Student: The target is a MobA-like NTP transferase domain-containing protein from Actinomycetes, and the binder is a minibinder of 63 residues. These are the starting sequences.
Target: MPLPPLDLGAIILAGGTAARMGGVDKASIELHGRTLLTHTLDAVIDAGEVVVLGDWVATDRPVTFTREDPHHGGPVAGLLTGLDAFARSPRLVVVLAVDMPNVSMASLARLRAAVAERDGAVLCDLSGRRQLAMVLRADRLRAVRPAYGEEHGMPLHRLLDGLDLVDVPALGAEARDIDSWADLRDLAGPD
Starting binder: MLLLYETPDGVSFYFDEEHGLVRLYDAETGRFVAPIKFAYFERQIPRLDPEFRESVLEALRRR

Folding the sequences together gives this model.
């Protein structure tokens, strides 16, 4: 018997080379006593199900940990693996990386509102560069899904080109990401 | 604390066995930053770059 539909699900992309720093997964690094994965999960408290693409890290709520098949498939393969892992089909899917700890519920509420009649909304930095912080209609994402195996190595923009997306400018430090030890130090303190 | 490995950009990973943490020392600032619980770090050892992995395994063997 199928479960009732979800309004909101979340996919956290915590694997791959962009999700590592100094040889370790960013998701496992602690900021202010809490892992970056935990900071990311705070933004998606209202998601009915959360799927994490990456290695296990303890969480304060139930999540599903999985990996793309085939292995090392890239961000499109990871995203689609996450979409397939939901027990209940969501209407909207949040897609987040773990390296923007300032993306919040309020950030995602703005993205959700911006979706309107379109296929989704994507957070953009001041230069207009799209970030891995977006809300997508699941049915539209399924409609542009490549054939199995063709997602391997596909750059994310190729998948997104098939969707009618609204670019939403970041406010404040929302798009601030952790790509260096200096970034991590700056976010860690003193306040 | 036991040195596990160093990155080329001046950050050193130390095992703090008393607290079950891997602590990251940033030589540029002279401060420890952003720890990792050893339980999470340990699961990642097989996926470290070979030179880092060998350094970690040797350090853990000798303790």
């Amino acid at each position: 018997m199928p479960l009732p539909p979800l309004d909101l699900g979340a996919i956290i992309l915590a694997g791959g080379t962009a999700a590592r720093m100094g040889g370790v997964d960013k998701a496992s690094i602690e900021l202010h006593g809490r892992t970056l994965l935990t900071h990311t999960l705070d933004a998606v408290i209202d998601a009915g199900e959360v799927v994490v693409l990456g290695d296990w890290v303890a969480t304060d709520r139930p999540v599903t940990f999985t990996r793309e098949d085939p292995h090392h498939g890239g961000p499109v393969a990871g995203l689609l693996t996450g979409l397939d892992a939901f027990a209940r089909s969501p209407r909207l899917v949040v897609v987040l990386a773990v390296d923007m700890p300032n993306v919040s519920m309020a950030s995602l509420a703005r993205l959700r509102a911006a979706v309107a009649e379109r296929d989704g909304a994507v957070l953009c930095d001041l230069s207009g560069r799209r970030q891995l912080a977006m809300v997508l209609r699941a049915d539209r994402l399924r409609a542009v899904r490549p054939a199995y195996g063709e997602e391997h190595g596909m750059p994310l923009h190729r998948l997104l080109d098939g969707l009618d997306l609204v670019d939403v400018p970041a406010l404040g430090a929302e798009a601030r990401d952790i790509d260096s030890w200096a970034d991590l130090r700056d976010l860690a303190g003193p306040d | 604390m036991l040195l596990l490995y160093e990155t080329p950009d001046g950050v050193s990973f130390y095992f703090d066995e008393e607290h079950g943490l891997v602590r990251l020392y940033d030589a540029e600032t002279g401060r420890f930053v952003a720890p990792i619980k050893f339980a999470y770090f340990e699961r990642q050892i097989p996926r470290l770059d070979p030179e880092f992995r060998e350094s970690v395994l040797e350090a853990l063997r000798r303790r």
What does the binding site look like?

Tutor: It has three neighboring parts. One is the target's glycine-rich loop G22 to D25, running on to S28, I29 and E30. The second is the loop D55 to A58, which includes W56. The third lies near the end of the chain, with W181, L184, R185 and A188. So the target offers greasy surface, acids at D25, E30 and D55, and a basic residue at R185. In the starting design, binder strands cover W181 and the L184/R185 stretch, while binder helix 1 lies over V24, D25 and W56. Structures here are models, and whether a mutation helps, hurts or does nothing is likewise calculated, not measured.

Student: The first design carries F41I and R43D, both in helix 1 of the binder. What do the old residues do?

Tutor: F41 rests against the target's V24, and R43 lies against W56. Together the mutations are computed to be strongly unfavorable, so the starting design remains the baseline. The model no longer places either new side chain with confidence. One plausible reason is that R43D puts a negative charge near the target's D25 and D55, but the pair was tested together, so neither mutation can be singled out.

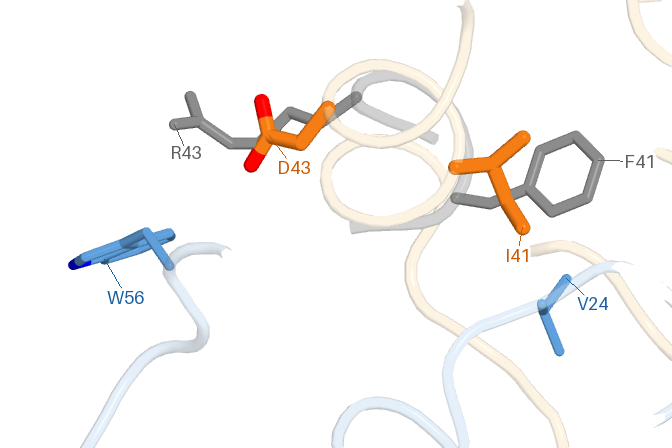
Close-up of F41I and R43D, with the old side chains in gray, the new ones in orange and target residues V24 and W56 in blue. These views use one predicted model apiece and draw its polar contacts as dashes; the text counts only contacts that most of the models share.

Student: Next come K37R, on strand 4, and F38Y, at the start of helix 1. What are K37 and F38 touching?

Tutor: K37 forms a salt bridge with the target's E30, while F38 has no steady contact with the target. Computed binding goes up by a large margin, and this design becomes the baseline. The local contacts don't explain it: R37 only grazes E30 in this model, and Y38 still touches nothing steadily. Elsewhere, T7 now reaches W181, D9 gains a backbone hydrogen bond to R185, and D26 settles against R185, while I36 and F41 let go of V24 and Y40 no longer lies against A58.

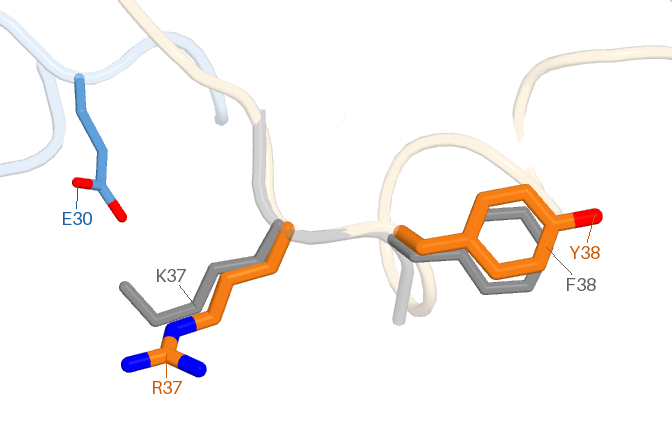
Close-up of K37R and F38Y, with target residue E30.

Student: What about E28D with R47M? One is in a loop, the other in helix 1.

Tutor: E28 lies against the target's R185 and forms a salt bridge with it; R47 forms a salt bridge with D55. The pair is predicted to bind about as well as before, so the baseline doesn't change. D28 keeps the salt bridge, as its matching charge would suggest, though not the packing. M47 loses D55 and just brushes R20 and G23.

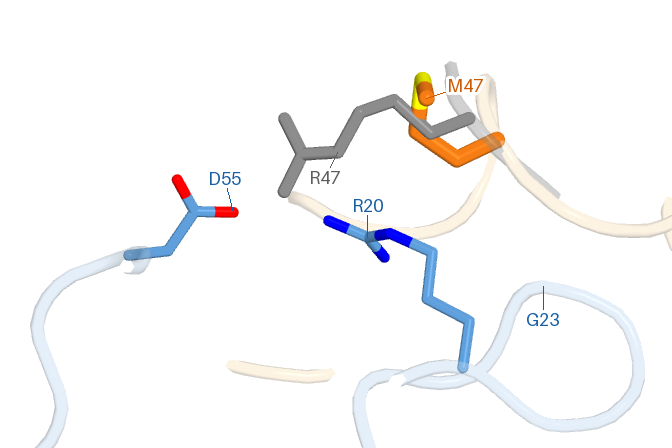
Close-up of R47M, with target residues R20, G23 and D55.

Student: Then A34I, on strand 4, and F52W, in helix 2. Both put in something bigger.

Tutor: A34 sits against the target's L184, and F52 against V24. This design is predicted to bind much worse, and the baseline stays. I34 slips off L184 and has only slight contact with E30. W52 touches more than F52 did, reaching G22, V24 and W181, but T7 loses W181, D9 loses its backbone hydrogen bond to R185, and E28 no longer packs there. The added bulk may be disturbing its surroundings, though the model can't say which mutation is responsible.

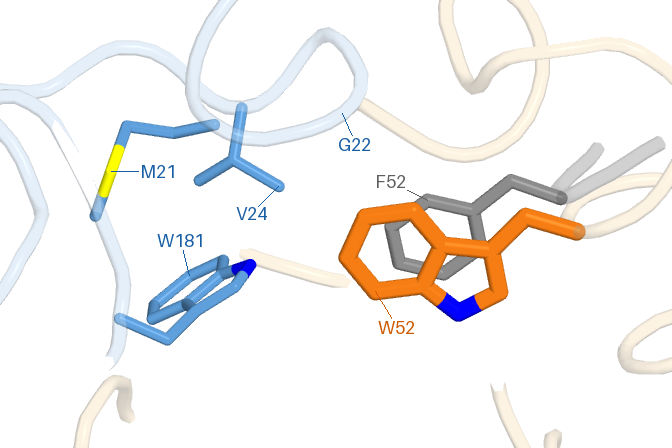
Close-up of F52W, with target residues M21, G22, V24 and W181.

Student: The next pair is R37E and Y40H. What is Y40 doing in helix 1?

Tutor: Y40 lies against the target's S28, W56 and V57, and its side chain hydrogen-bonds to the backbone of A58. R37, on strand 4, is beside E30. Computed binding goes down sharply, leaving the baseline in place. H40 keeps every one of Y40's contacts, whereas E37 sets a negative charge beside the negative E30. That repulsion is the likelier cause, but the mutations weren't separated.

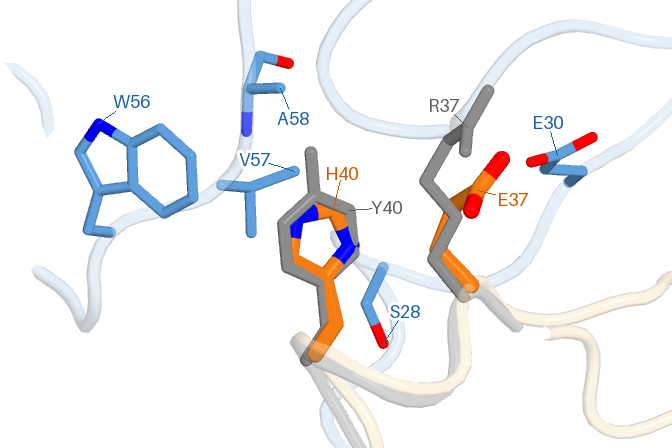
Close-up of Y40H and R37E, with target residues S28, E30, W56, V57 and A58.

Student: Now two loop positions, D9E and L48E.

Tutor: D9 makes a backbone hydrogen bond to the target's R185, and L48 nestles against G23 and V24. The two mutations are computed to be highly unfavorable, so the baseline holds. Neither glutamate has a reliable position in the model. A charge at 48, where a greasy side chain met V24, probably fits poorly; the share due to D9E is unknown.

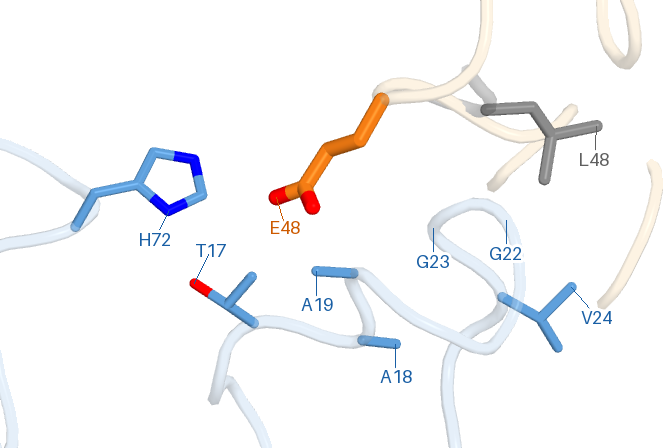
Close-up of L48E, laid onto the earlier design's pose, with target residues T17, A18, A19, G22, G23, V24 and H72.

Student: And D26W with E28L, on strand 3 and in the loop after it?

Tutor: Both old residues are acids that pack against the target's R185 and form salt bridges with it. With both replaced, the design is predicted to bind far less well, and the baseline is kept. The model is unsure where W26 and L28 go. The likely problem is that neither can offer R185 a negative charge.

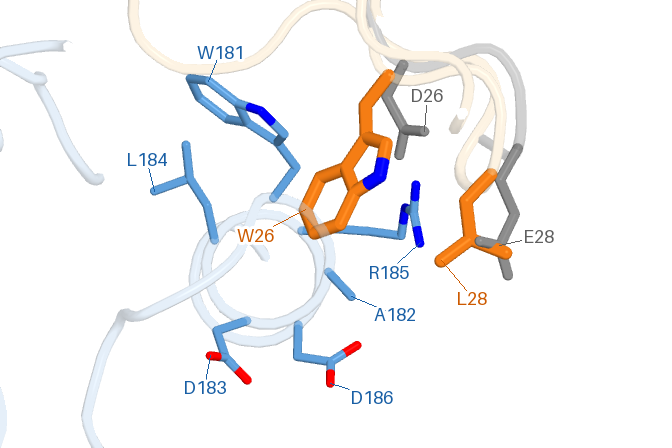
Close-up of D26W and E28L, laid onto the earlier design's pose, with target residues W181, A182, D183, L184, R185 and D186.

Student: A34 comes up again, as A34R, together with D49E in a loop. What does D49 contribute?

Tutor: D49 pairs backbone to backbone with the target's G22 and rests against it; A34 still sits on L184. Computed binding goes down steeply, and the baseline survives. No trustworthy placement emerges for R34 or E49. Arginine is large and charged, which probably suits the spot beside greasy L184 badly, but D49E may contribute too.

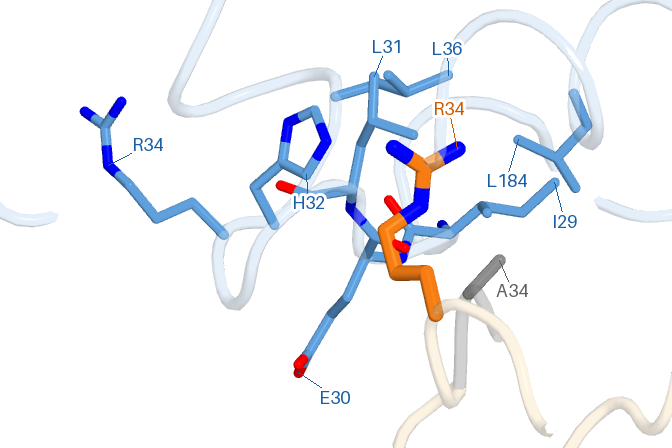
Close-up of A34R, laid onto the earlier design's pose, with target residues I29, E30, L31, H32, R34, L36 and L184.

Student: D26E and R47H look gentler. Are they?

Tutor: D26 holds the target's R185 by packing and a salt bridge, and R47 has its salt bridge with D55. The design is predicted to bind worse, though not drastically, so it isn't carried forward. E26 keeps both of D26's contacts, and H47 still hydrogen-bonds to D55. Nearby, D9 loses its backbone hydrogen bond to R185 and E28 its packing, which may be part of the cost. Losing the salt bridge at 47 isn't a sufficient explanation, since R47M, alongside E28D, made no real difference.

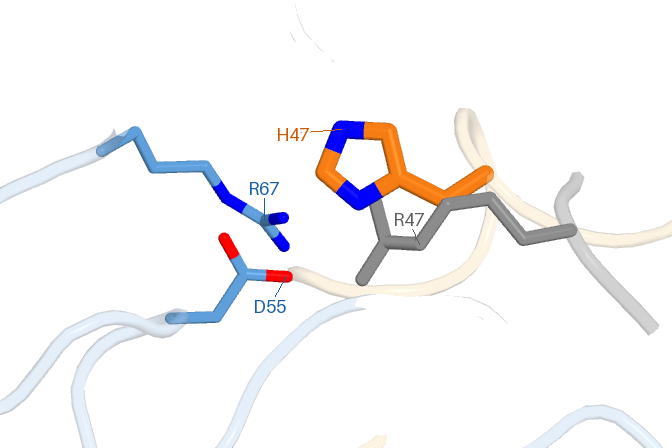
Close-up of R47H, with target residues D55 and R67.

Student: Next, I36H on strand 4 and F52G in helix 2.

Tutor: I36 packs against the target's S28 and I29, and F52 against V24. Together these mutations are computed to be very unfavorable, and the baseline stands. Neither new residue is placed with any certainty. Both swaps remove greasy surface, which probably hurts, but their effects can't be told apart.

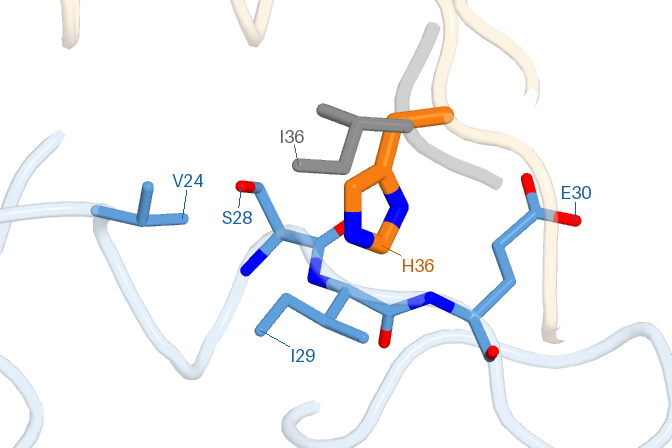
Close-up of I36H, laid onto the earlier design's pose, with target residues V24, S28, I29 and E30.

Student: How about V11L, on strand 2, with D49T?

Tutor: V11 lies on the target's W181, and D49 has its backbone pairing and packing with G22. This design is predicted to bind better, and it becomes the baseline. L11 still covers W181, and T49 keeps both contacts with G22, so the contacts don't reveal where the gain comes from. They do suggest that the pairing at 49 doesn't need an acidic side chain.

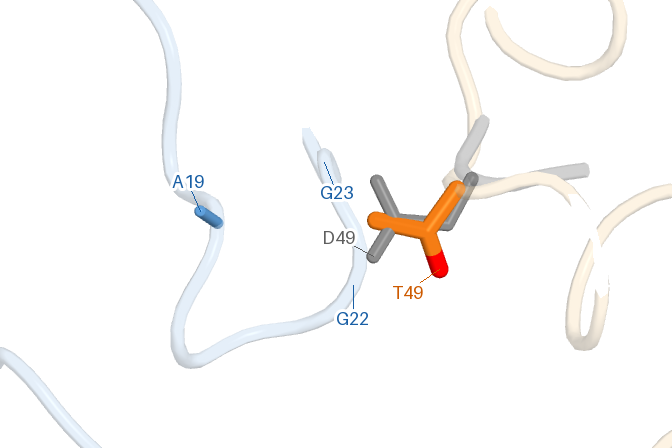
Close-up of D49T, with target residues A19, G22 and G23.

Student: From that baseline, L11M and R37W are tried. What is R37 doing now?

Tutor: In this model R37 forms a full salt bridge with the target's E30, while L11 covers W181. The change is computed to be unfavorable, so the baseline remains. M11 stays on W181, and W37 manages a hydrogen bond to E30 but has no positive charge to offer it, a likely part of the loss. T29 gains contact with R185, while D9 gives up its backbone hydrogen bond there.

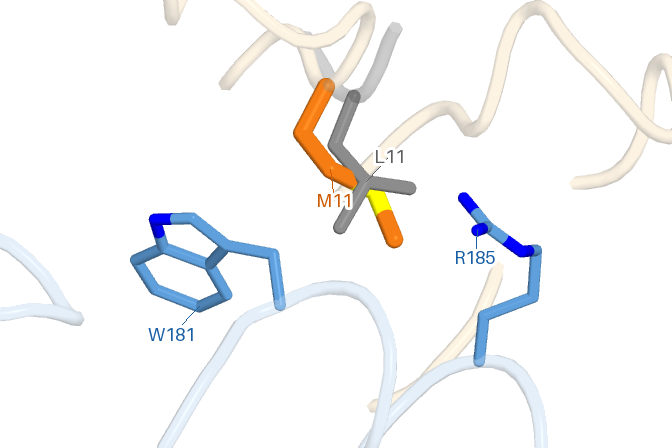
Close-up of L11M, with target residues W181 and R185.

Student: Then V33I and P35A, both on strand 4.

Tutor: V33 touches the target's A188. P35 pairs backbone to backbone with E30 and also packs on it. Computed binding goes up, and this design is the new baseline. I33 now reaches L184, R185 and A188, perhaps because it is a larger greasy residue. A35 keeps the backbone pairing but not the packing. R31 gains side-chain hydrogen bonds to the backbone of R185 and G189, while D26 loses its packing and E28 its salt bridge with R185.

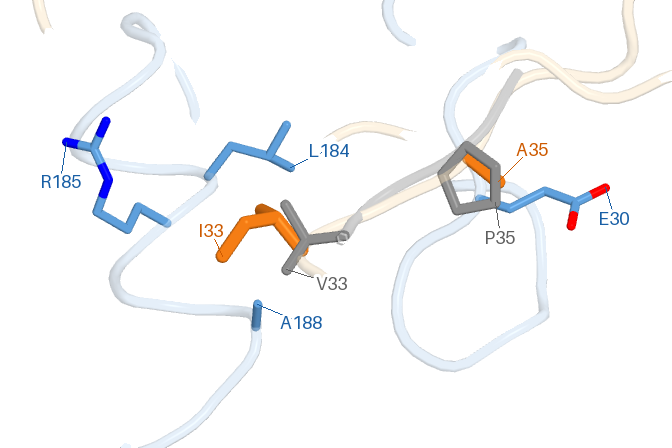
Close-up of V33I and P35A, with target residues E30, L184, R185 and A188.

Student: R31 is changed next, with R31M, alongside L48N.

Tutor: Besides those hydrogen bonds, R31 packs against the target's D191; L48 sits on V24. The pair is predicted to bind worse, and the baseline is unchanged. M31 has no steady contact, plausibly because its side chain can't replace arginine's hydrogen bonds. N48 trades V24 for hydrogen bonds to the backbone of G22 and G23. Further off, G10 gains a backbone hydrogen bond to R185, I36 loses S28, and R47 comes near the like-charged R67.

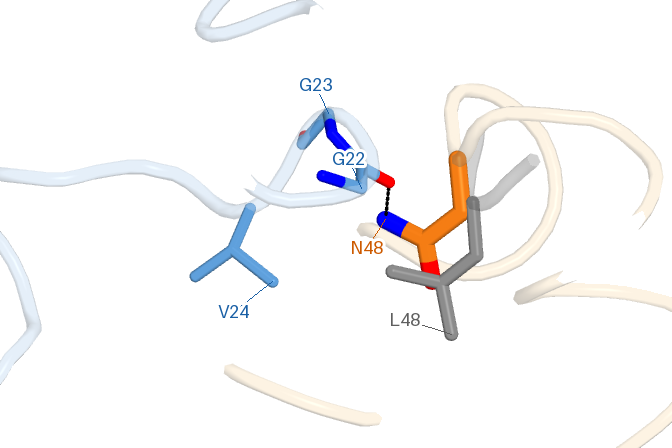
Close-up of L48N, with target residues G22, G23 and V24.

Student: And R31D with L48R?

Tutor: The old contacts are the same: R185, G189 and D191 for R31, V24 for L48. Here the predicted loss is large, and the baseline stays put. D31 finds no steady partner, and its negative charge near D191 probably doesn't help. R48 still packs on V24, but T49 loses both contacts with G22, and I36 loses S28.

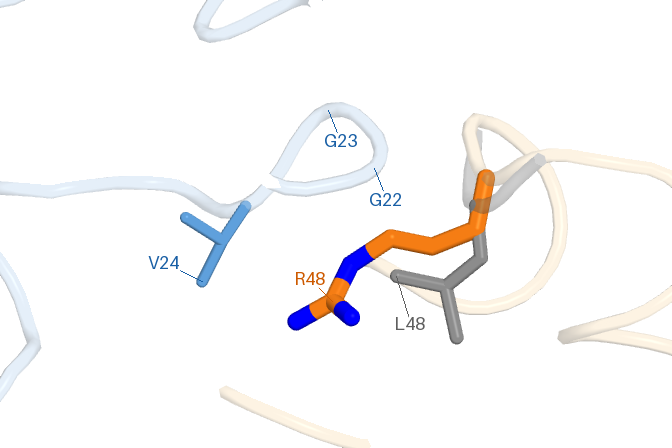
Close-up of L48R, with target residues G22, G23 and V24.

Student: What about A34R again, now with R47Y?

Tutor: A34 is against the target's L184, and R47 is in its salt bridge with D55. Computed binding falls a long way, and the baseline is retained. The model can't settle either new side chain. Arginine at 34 has now done badly beside two different partners, which makes its size and charge a reasonable suspect, though R47Y could share the blame.

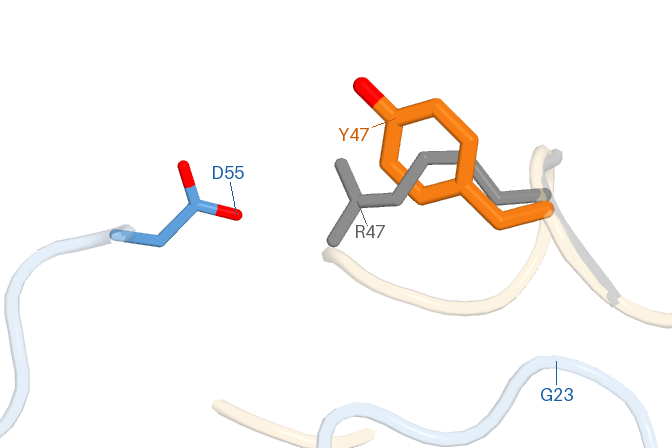
Close-up of R47Y, laid onto the earlier design's pose, with target residues G23 and D55.

Student: So which design comes out best overall?

Tutor: The one that added V33I and P35A, on top of K37R, F38Y, V11L and D49T. It is predicted to bind far better than the starting design, and its modelled interface is confident.
Final binder: MLLLYETPDGLSFYFDEEHGLVRLYDAETGRFIAAIRYAYFERQIPRLTPEFRESVLEALRRR

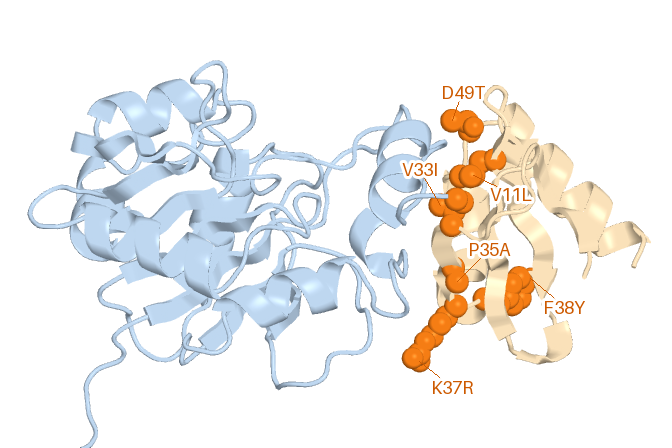
The whole final complex, with the target in pale blue, the binder in pale orange and the side chains that differ from the start as orange spheres.

Student: What does this target want from a binder, then?

Tutor: The predictions favor greasy side chains over its greasy patches: L11, F13 and L24 on W181, I33 along L184 to A188, I36 on I29, and L48 and F52 on V24. Position 34, against L184, seems to want something small, as both isoleucine and arginine coincide with large losses. Charges should be opposite: arginine at 37 for E30, and acids at 26 and 28 for R185, where aspartate also serves at 28. R43 pairs with D25 in the final model, and an acid there is best avoided. R31 appears worth keeping for its hydrogen bonds to the backbone of R185 and G189. Y40 has good contacts, but its own importance is unresolved. At 49 the backbone pairing with G22 matters more than an acidic side chain, and R47 looks less essential than its salt bridge suggests. Avoid acids near E30, and polar or charged residues at 48. Since every design changed two residues at once, these are leanings, not proofs, and whether any of the designs really binds is unknown.